The target is a bacterial RNA polymerase sigma factor of the sigma-70 family, whose members direct the polymerase to promoters. The site is a broad, mostly helical surface, rich in hydrophobic side chains and bordered by charged ones.

Target sequence: MTTLAPDDVTGLLHEWRQGDAAAFEKLMPLVYGEMRRLAHRYMRQERGGHTLQTTALINEAYLRLVGQRQVEWQGRAHFFAVTAQVMRHVLIDHARRLHLLKRGGAEAQRVELFEAEAMTRERAAELVALDEALRELARLDERKASVVELRYFGGLSLEETAEVLEVSVMTVRRDWRAAKAWLYKEVMCDDS

The starting design is a three-helix minibinder of 63 residues: SDDEDALFREVFDALLRPMLPEEAQERIEALLSSRSPRDRSIGKRLVIALIEVFYQYWEKRRQ

Predicted structure:
């Protein structure tokens, strides 16, 4: 079992930022090893299993994307798509936990008092509703749903989204506008 | 811990930030810098998951 001091990793990362491609090849296994050790430590520290379940969900989403064999791993565009999915899964998982806290339980109420600066319960409910509306949109128009996932959760520009989806920027612009209008009706006009 | 938090930030800044869309960078930065321990934990989970993805991508390109 090896524990690296943060300064050791930081020093190697600084050398990488100076543009040495050979340094990257040496650095990456060390950083990955340290990140894996930290992830394992999280699992042991989280007695309730929260971190483990979230990590498993993220890994499952990644394996599903790669396992589809329809998206070749070709650098930036693939990473952007995976990033959007990871962001969505992690944020929605958090929002669902906050949404369920409305249902009661001693543990839920203790969490509420501690999170004064965190995502509000109203915002969490809105995100859960958004995720459900996106699932519905995906059934009706998969491309529009993908545009929302990439833009809203992944933070991709119109150009980056067009690259990932292999459509024109104009198509993305139209899809983004239409999807926002549709989702607004489904989420905001249906709040009672 | 502070040392652990510093490590996640250095990994994010050096390896992930250059590979991420600008708005995604800002969102993860906000989580890692949040006063909420829960937000910081979410940010760390994102960093771990994205490093896993990046490493698998890097490994496949080496083959």

All structures and binding effects described here are computed, and none has been measured.

At the start, the binder's first helix lies against target L13, V31, M35 and L38. The following loop covers target F79 and T83, the second helix reaches target M87, and the long third helix runs from target H94 to F24. Each variant mutates the incumbent, meaning the best binder design so far, and is compared with it.

Judged against the incumbent, L50→W is predicted to confer diminished binding. In the third helix, L50 rests on target T83 and V86, whereas the tryptophan variant cannot be placed reliably on the target. The indole ring is probably too large for a space that accommodates leucine.

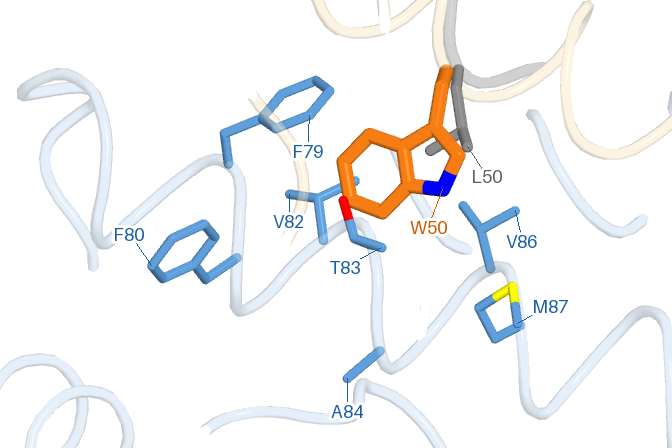
L50→W near target F79, T83 and V86, with the old side chain gray, the new one orange and target residues blue. Only one of the repeated predictions is pictured each time, with dashes for its possible hydrogen bonds; only those that persist from model to model count as bonds in the text.

With F8→E, E10→H and L20→E introduced, predicted affinity falls sharply. In the first helix, F8 lies against target M35, L38 and Y42, while E10 only grazes the target. In the loop, L20 covers target F79 and T83. The variant has no dependable binding mode. Putting charges into two hydrophobic contacts is a likely cause, although the three effects cannot be separated.

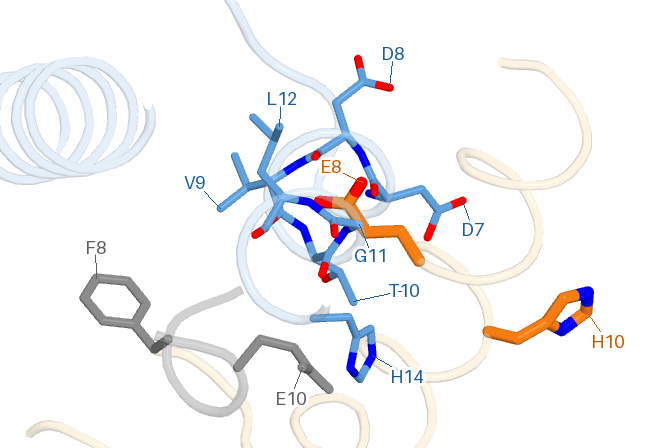
F8→E and E10→H on the incumbent's pose, with target V9, T10 and H14.

Against the target, the L20→K form is expected to perform worse than the incumbent. Once the leucine on target F79 and T83 is replaced, the binder's placement becomes uncertain. Lysine has a hydrocarbon stem, but its charged tip presumably suits this patch poorly.

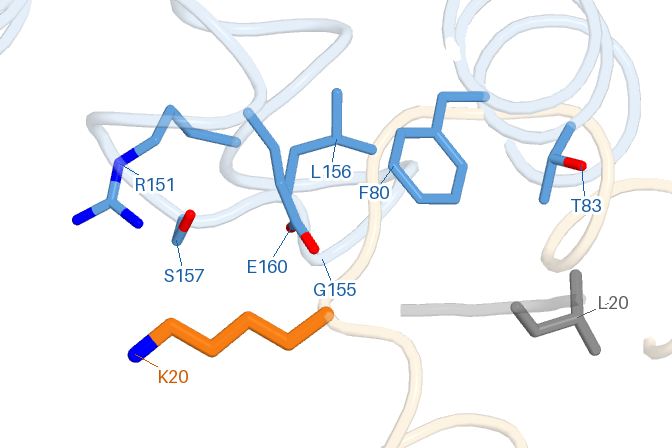
L20→K on the incumbent's pose, with target F80, T83 and L156.

Compared with the incumbent, E4→W confers essentially no change in predicted binding. Early in the first helix, E4 touches target L38 and forms a salt bridge with target R41. Tryptophan instead meets target Y42 and Q45, hydrogen bonding to the latter, while hydrophobic contacts elsewhere are both gained and lost. The exchanges appear to cancel, and E4 stays.

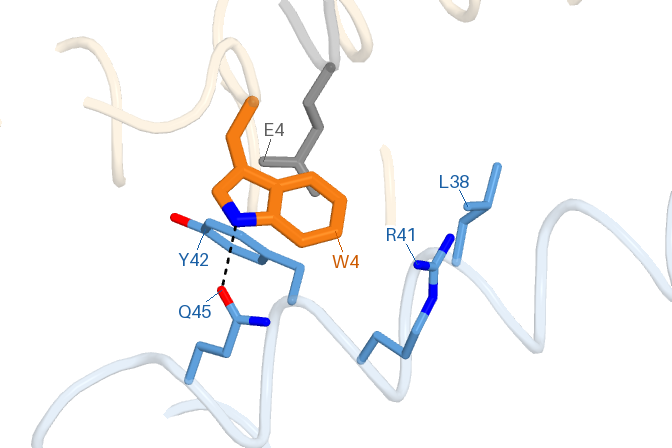
E4→W beside target L38, R41, Y42 and Q45.

With L20→Q introduced, modelled affinity drops steeply. No trustworthy complex emerges to show what replaces leucine's contacts with target F79 and T83. Glutamine is neutral, so charge alone cannot explain the results at this position. The shared problem is more likely the loss of a hydrophobic side chain.

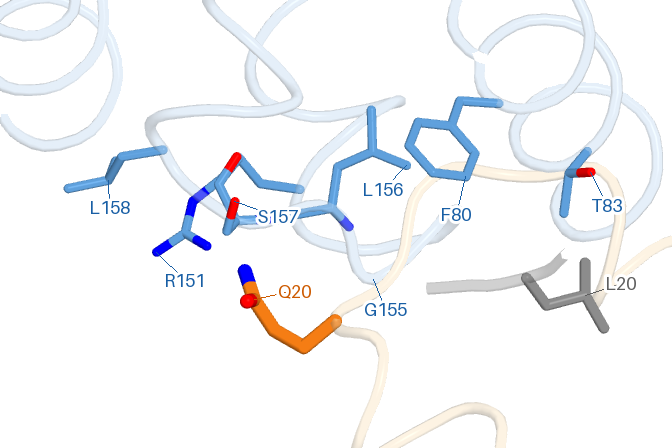
L20→Q on the incumbent's pose, with target F80, T83 and L156.

The M19→V form is predicted to perform better than the incumbent, and takes its place. Both side chains touch target F79 from the binder's loop. Elsewhere, binder K44 and R45 gain hydrogen bonds to target Y42, binder A24 replaces I28 against target M87, and binder A49 leaves target I58. The shorter, less flexible valine may let the binder settle differently while preserving the local contact.

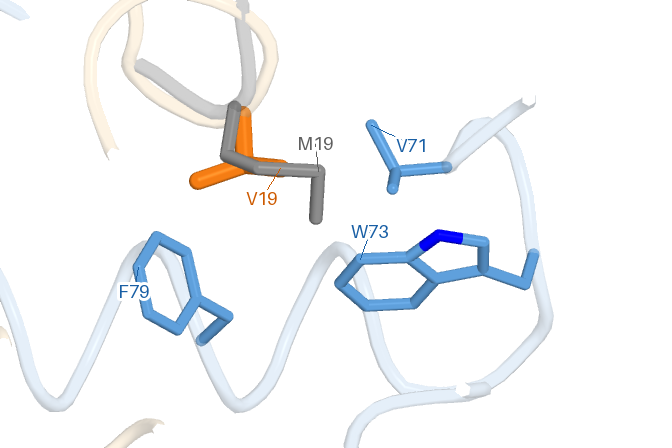
M19→V with target V71, W73 and F79.

Judged against this new incumbent, K60→D confers weaker predicted binding. Late in the third helix, K60 lies against target Y62, and aspartate trades that packing for a hydrogen bond to the same residue. The bond may not repay the lost packing, and aspartate is also less favorable in a helix.

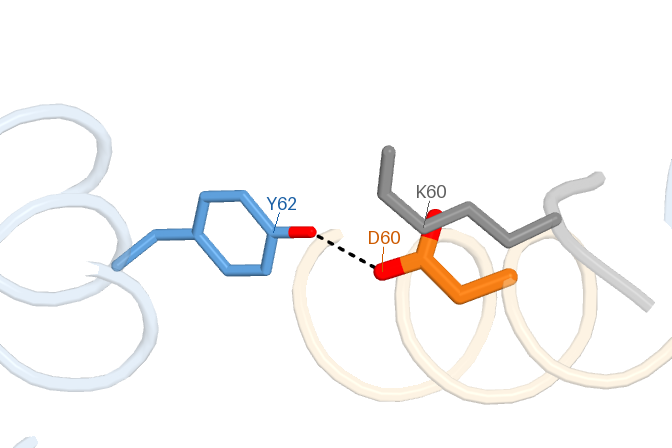
K60→D beside target Y62.

With S41→T introduced, predicted affinity rises, and the mutation is carried forward alongside V19. Near the start of the third helix, S41 touches target Y42, but threonine makes no consistent contact with the target. Binder L7 also loses its contact with target M35. These changes do not explain the gain.

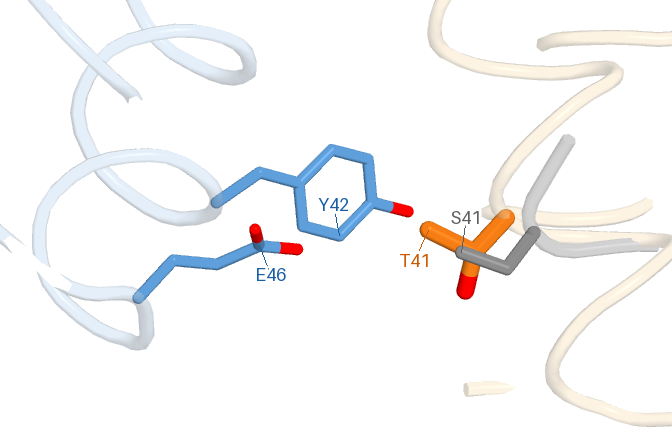
S41→T with target Y42 and E46.

Against the target, the form carrying R45→E, L46→I and E52→D is computed to outperform the incumbent, and all three third-helix mutations are kept. R45 forms a salt bridge with target D93 but sits near the positive target R97. E45 instead lies against target M43, V90 and H94 and hydrogen bonds to that histidine, although it is near the negative target D93. I46 retains leucine's contacts with target M87 and V90 and adds target V86. E52 rests on target Y32 and I58, whereas the shorter D52 hydrogen bonds to target Y32 and T55.

Binder A49 and L50 also gain contacts with target V86 and F79, respectively. Together these changes suggest a more closely seated helix, but no single mutation can be credited.

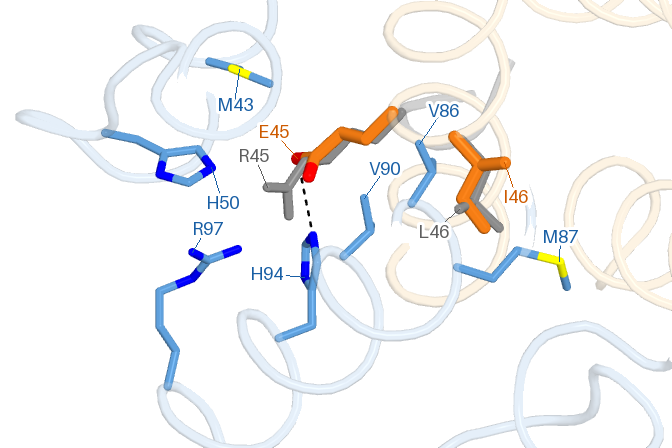
R45→E and L46→I among target M43, V86, M87, V90 and H94.

Relative to the incumbent, K60→F is predicted to confer greatly diminished binding. By now K60 has no persistent partner on the target, yet the phenylalanine variant cannot be positioned with confidence. The contacts offer no explanation.

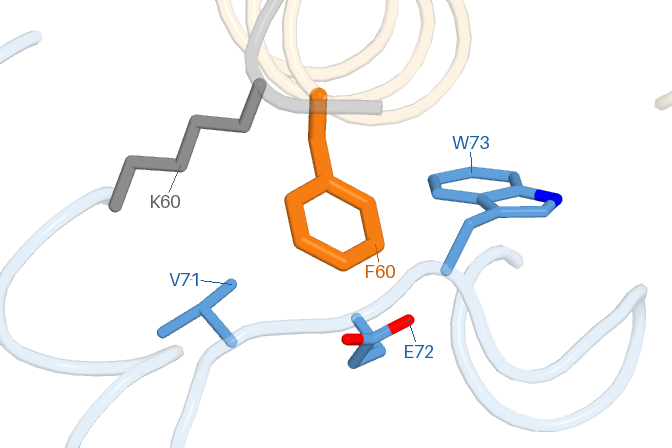
K60→F on the incumbent's pose, with target V71, E72 and W73.

With V11→I, Q56→H and K60→F introduced, predicted affinity holds about steady, and the incumbent stays. In the first helix, I11 keeps valine's contact with target V31 and also reaches target M35. In the third, Q56 only brushes target T55 and N59, whereas H56 lies against target Y32 and L63. F60 finds no lasting partner, and binder D52 loses its hydrogen bond to target T55. Since K60→F alone is so costly, the added packing may be compensating for it.

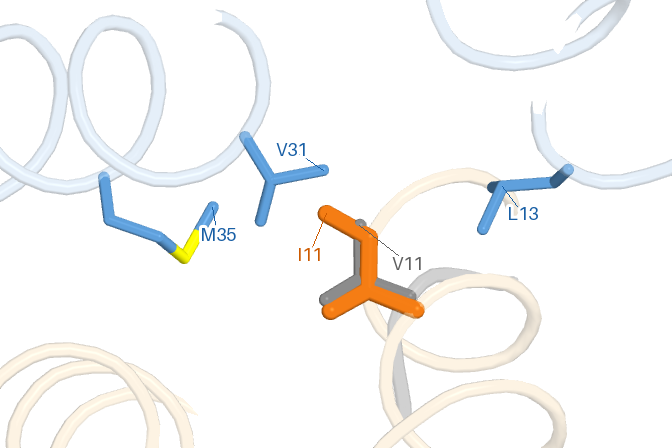
V11→I with target L13, V31 and M35.

The Y57→V form is expected to perform far worse than the incumbent. From the third helix, Y57 presses against target V71 and W73, and with valine there is no well-defined complex. A small branched side chain probably cannot supply the reach and flat surface of the aromatic ring.

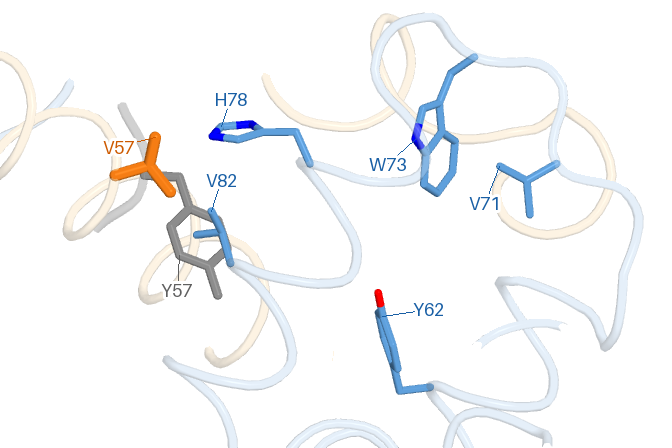
Y57→V with target Y62, V71 and W73.

Judged against the incumbent, D13→Y, A49→L and Y57→I together confer much weaker predicted binding. Position 13, in the first helix, only skims target R17 with either side chain. In the third helix, A49 touches target V86, but L49 has no stable contact. I57 keeps target W73 while exchanging target V71 for T83 and V86. The binder shifts, and its loop loses contacts with target F79 and T83. Extra bulk at 49 or the missing ring at 57 could drive that movement.

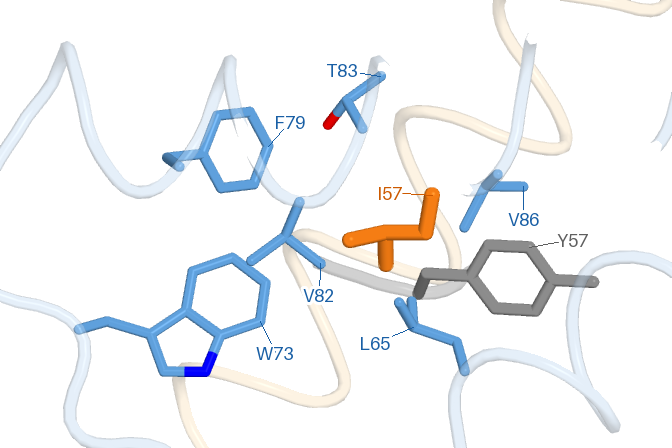
Y57→I with target W73, T83 and V86, the incumbent laid onto the variant's pose.

With L50→F introduced, computed affinity falls a long way. The incumbent's L50 nestles among target F79, T83 and V86, while the variant has no reliable placement. Phenylalanine and tryptophan are both hydrophobic and both fare poorly here, which suggests that size and shape limit this position.

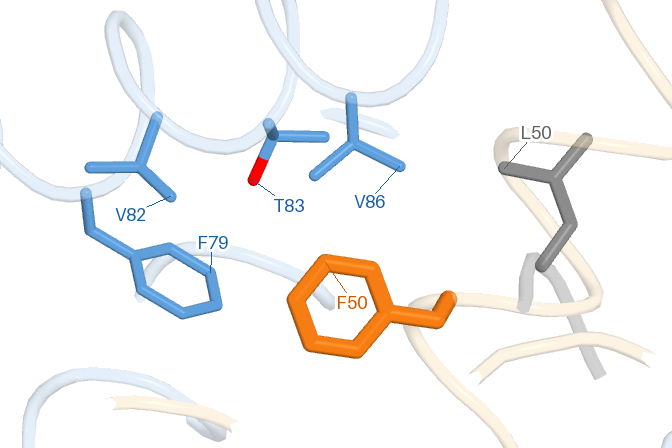
L50→F among target F79, V82, T83 and V86.

Against the target, the I42→Y form is predicted to perform much worse than the incumbent. Early in the third helix, I42 sits on target L91 and H94. Tyrosine leaves the binding mode uncertain, perhaps because its long ring and polar tip do not fit where a compact aliphatic group does.

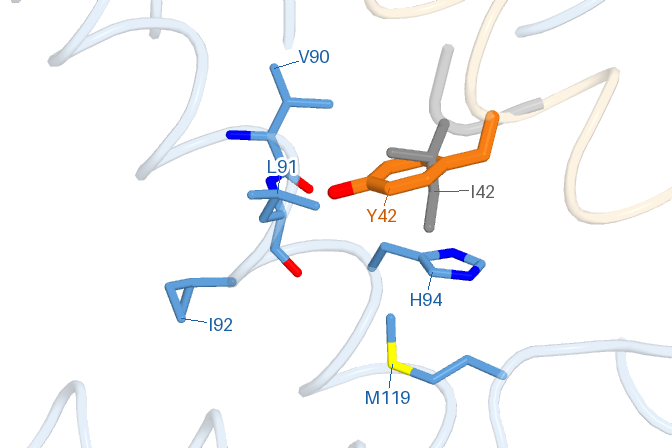
I42→Y with target L91, H94 and M119.

Compared with the incumbent, D13→Y, L15→M and L20→E are predicted to confer severely diminished binding. D13 is peripheral, but its first-helix neighbor L15 is surrounded by target L13, W16, F24, L27 and V31, and binder L20 covers target F79 and T83. The variant yields no convincing complex. The earlier polar replacements make L20→E a plausible cause, although the other mutations may contribute.

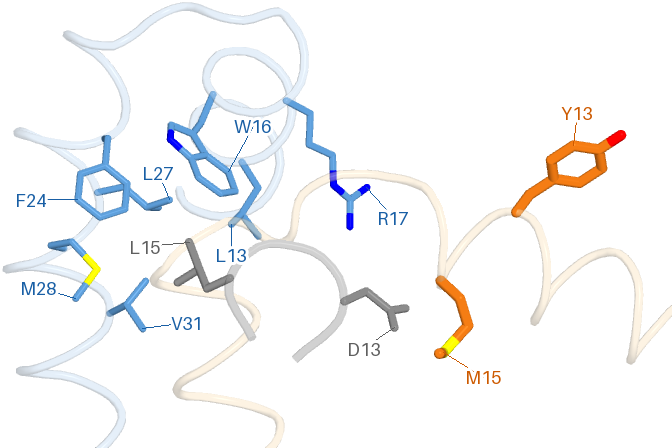
L15→M and D13→Y on the incumbent's pose, with target L13, W16, R17 and F24.

With E23→S introduced, predicted affinity falls. Both side chains touch target G155 from the second helix, but farther away binder I46 loses target V86 and binder Y57 loses target W73. The cost may come from a subtle change in how the third helix sits.

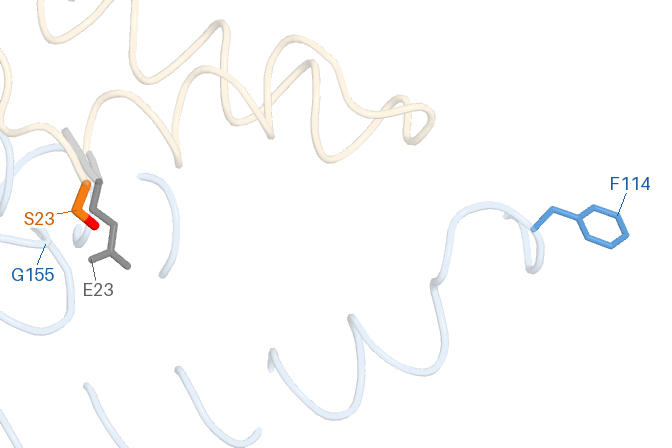
E23→S with target F114 and G155.

The best design overall carries M19→V, S41→T, R45→E, L46→I and E52→D. It is predicted to bind far better than the starting design, and its interface is modelled with confidence.

Final sequence: SDDEDALFREVFDALLRPVLPEEAQERIEALLSSRSPRDRTIGKEIVIALIDVFYQYWEKRRQ

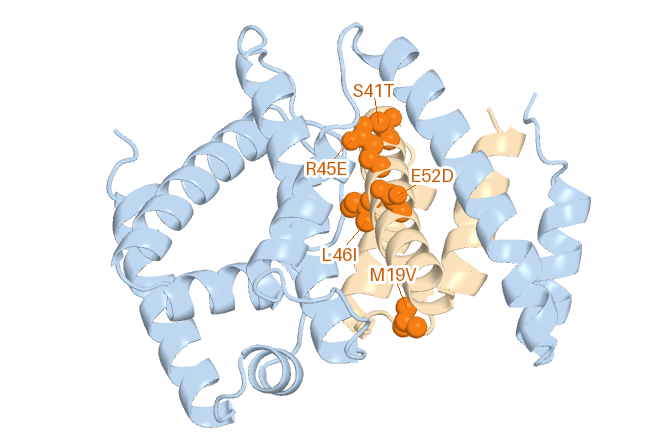
The final complex, with the target pale blue, the binder pale orange and the side chains that differ from the start as orange spheres.

For this target, the predictions favor a broad hydrophobic face with closely fitted side chains. The binder does best with leucine at 20 and 50 against the patch around target F79 and T83, isoleucine at 42 against target L91 and H94, and tyrosine at 57 against target V71 and W73. Binder F8, L15, F54 and W58 extend this face in the model, although none is tested alone. Valine is preferred to methionine at 19, and threonine to serine at 41. E45, I46 and D52 are favored as a set, combining packing around target V86 and V90 with hydrogen bonds to target H94, Y32 and T55.

The predictions disfavor polar or charged residues at binder position 20, aromatic bulk at 42 and 50, and a small branched residue at 57. They also favor keeping binder E23 and K60, where substitutions can be costly even though these residues make little or no contact with the target.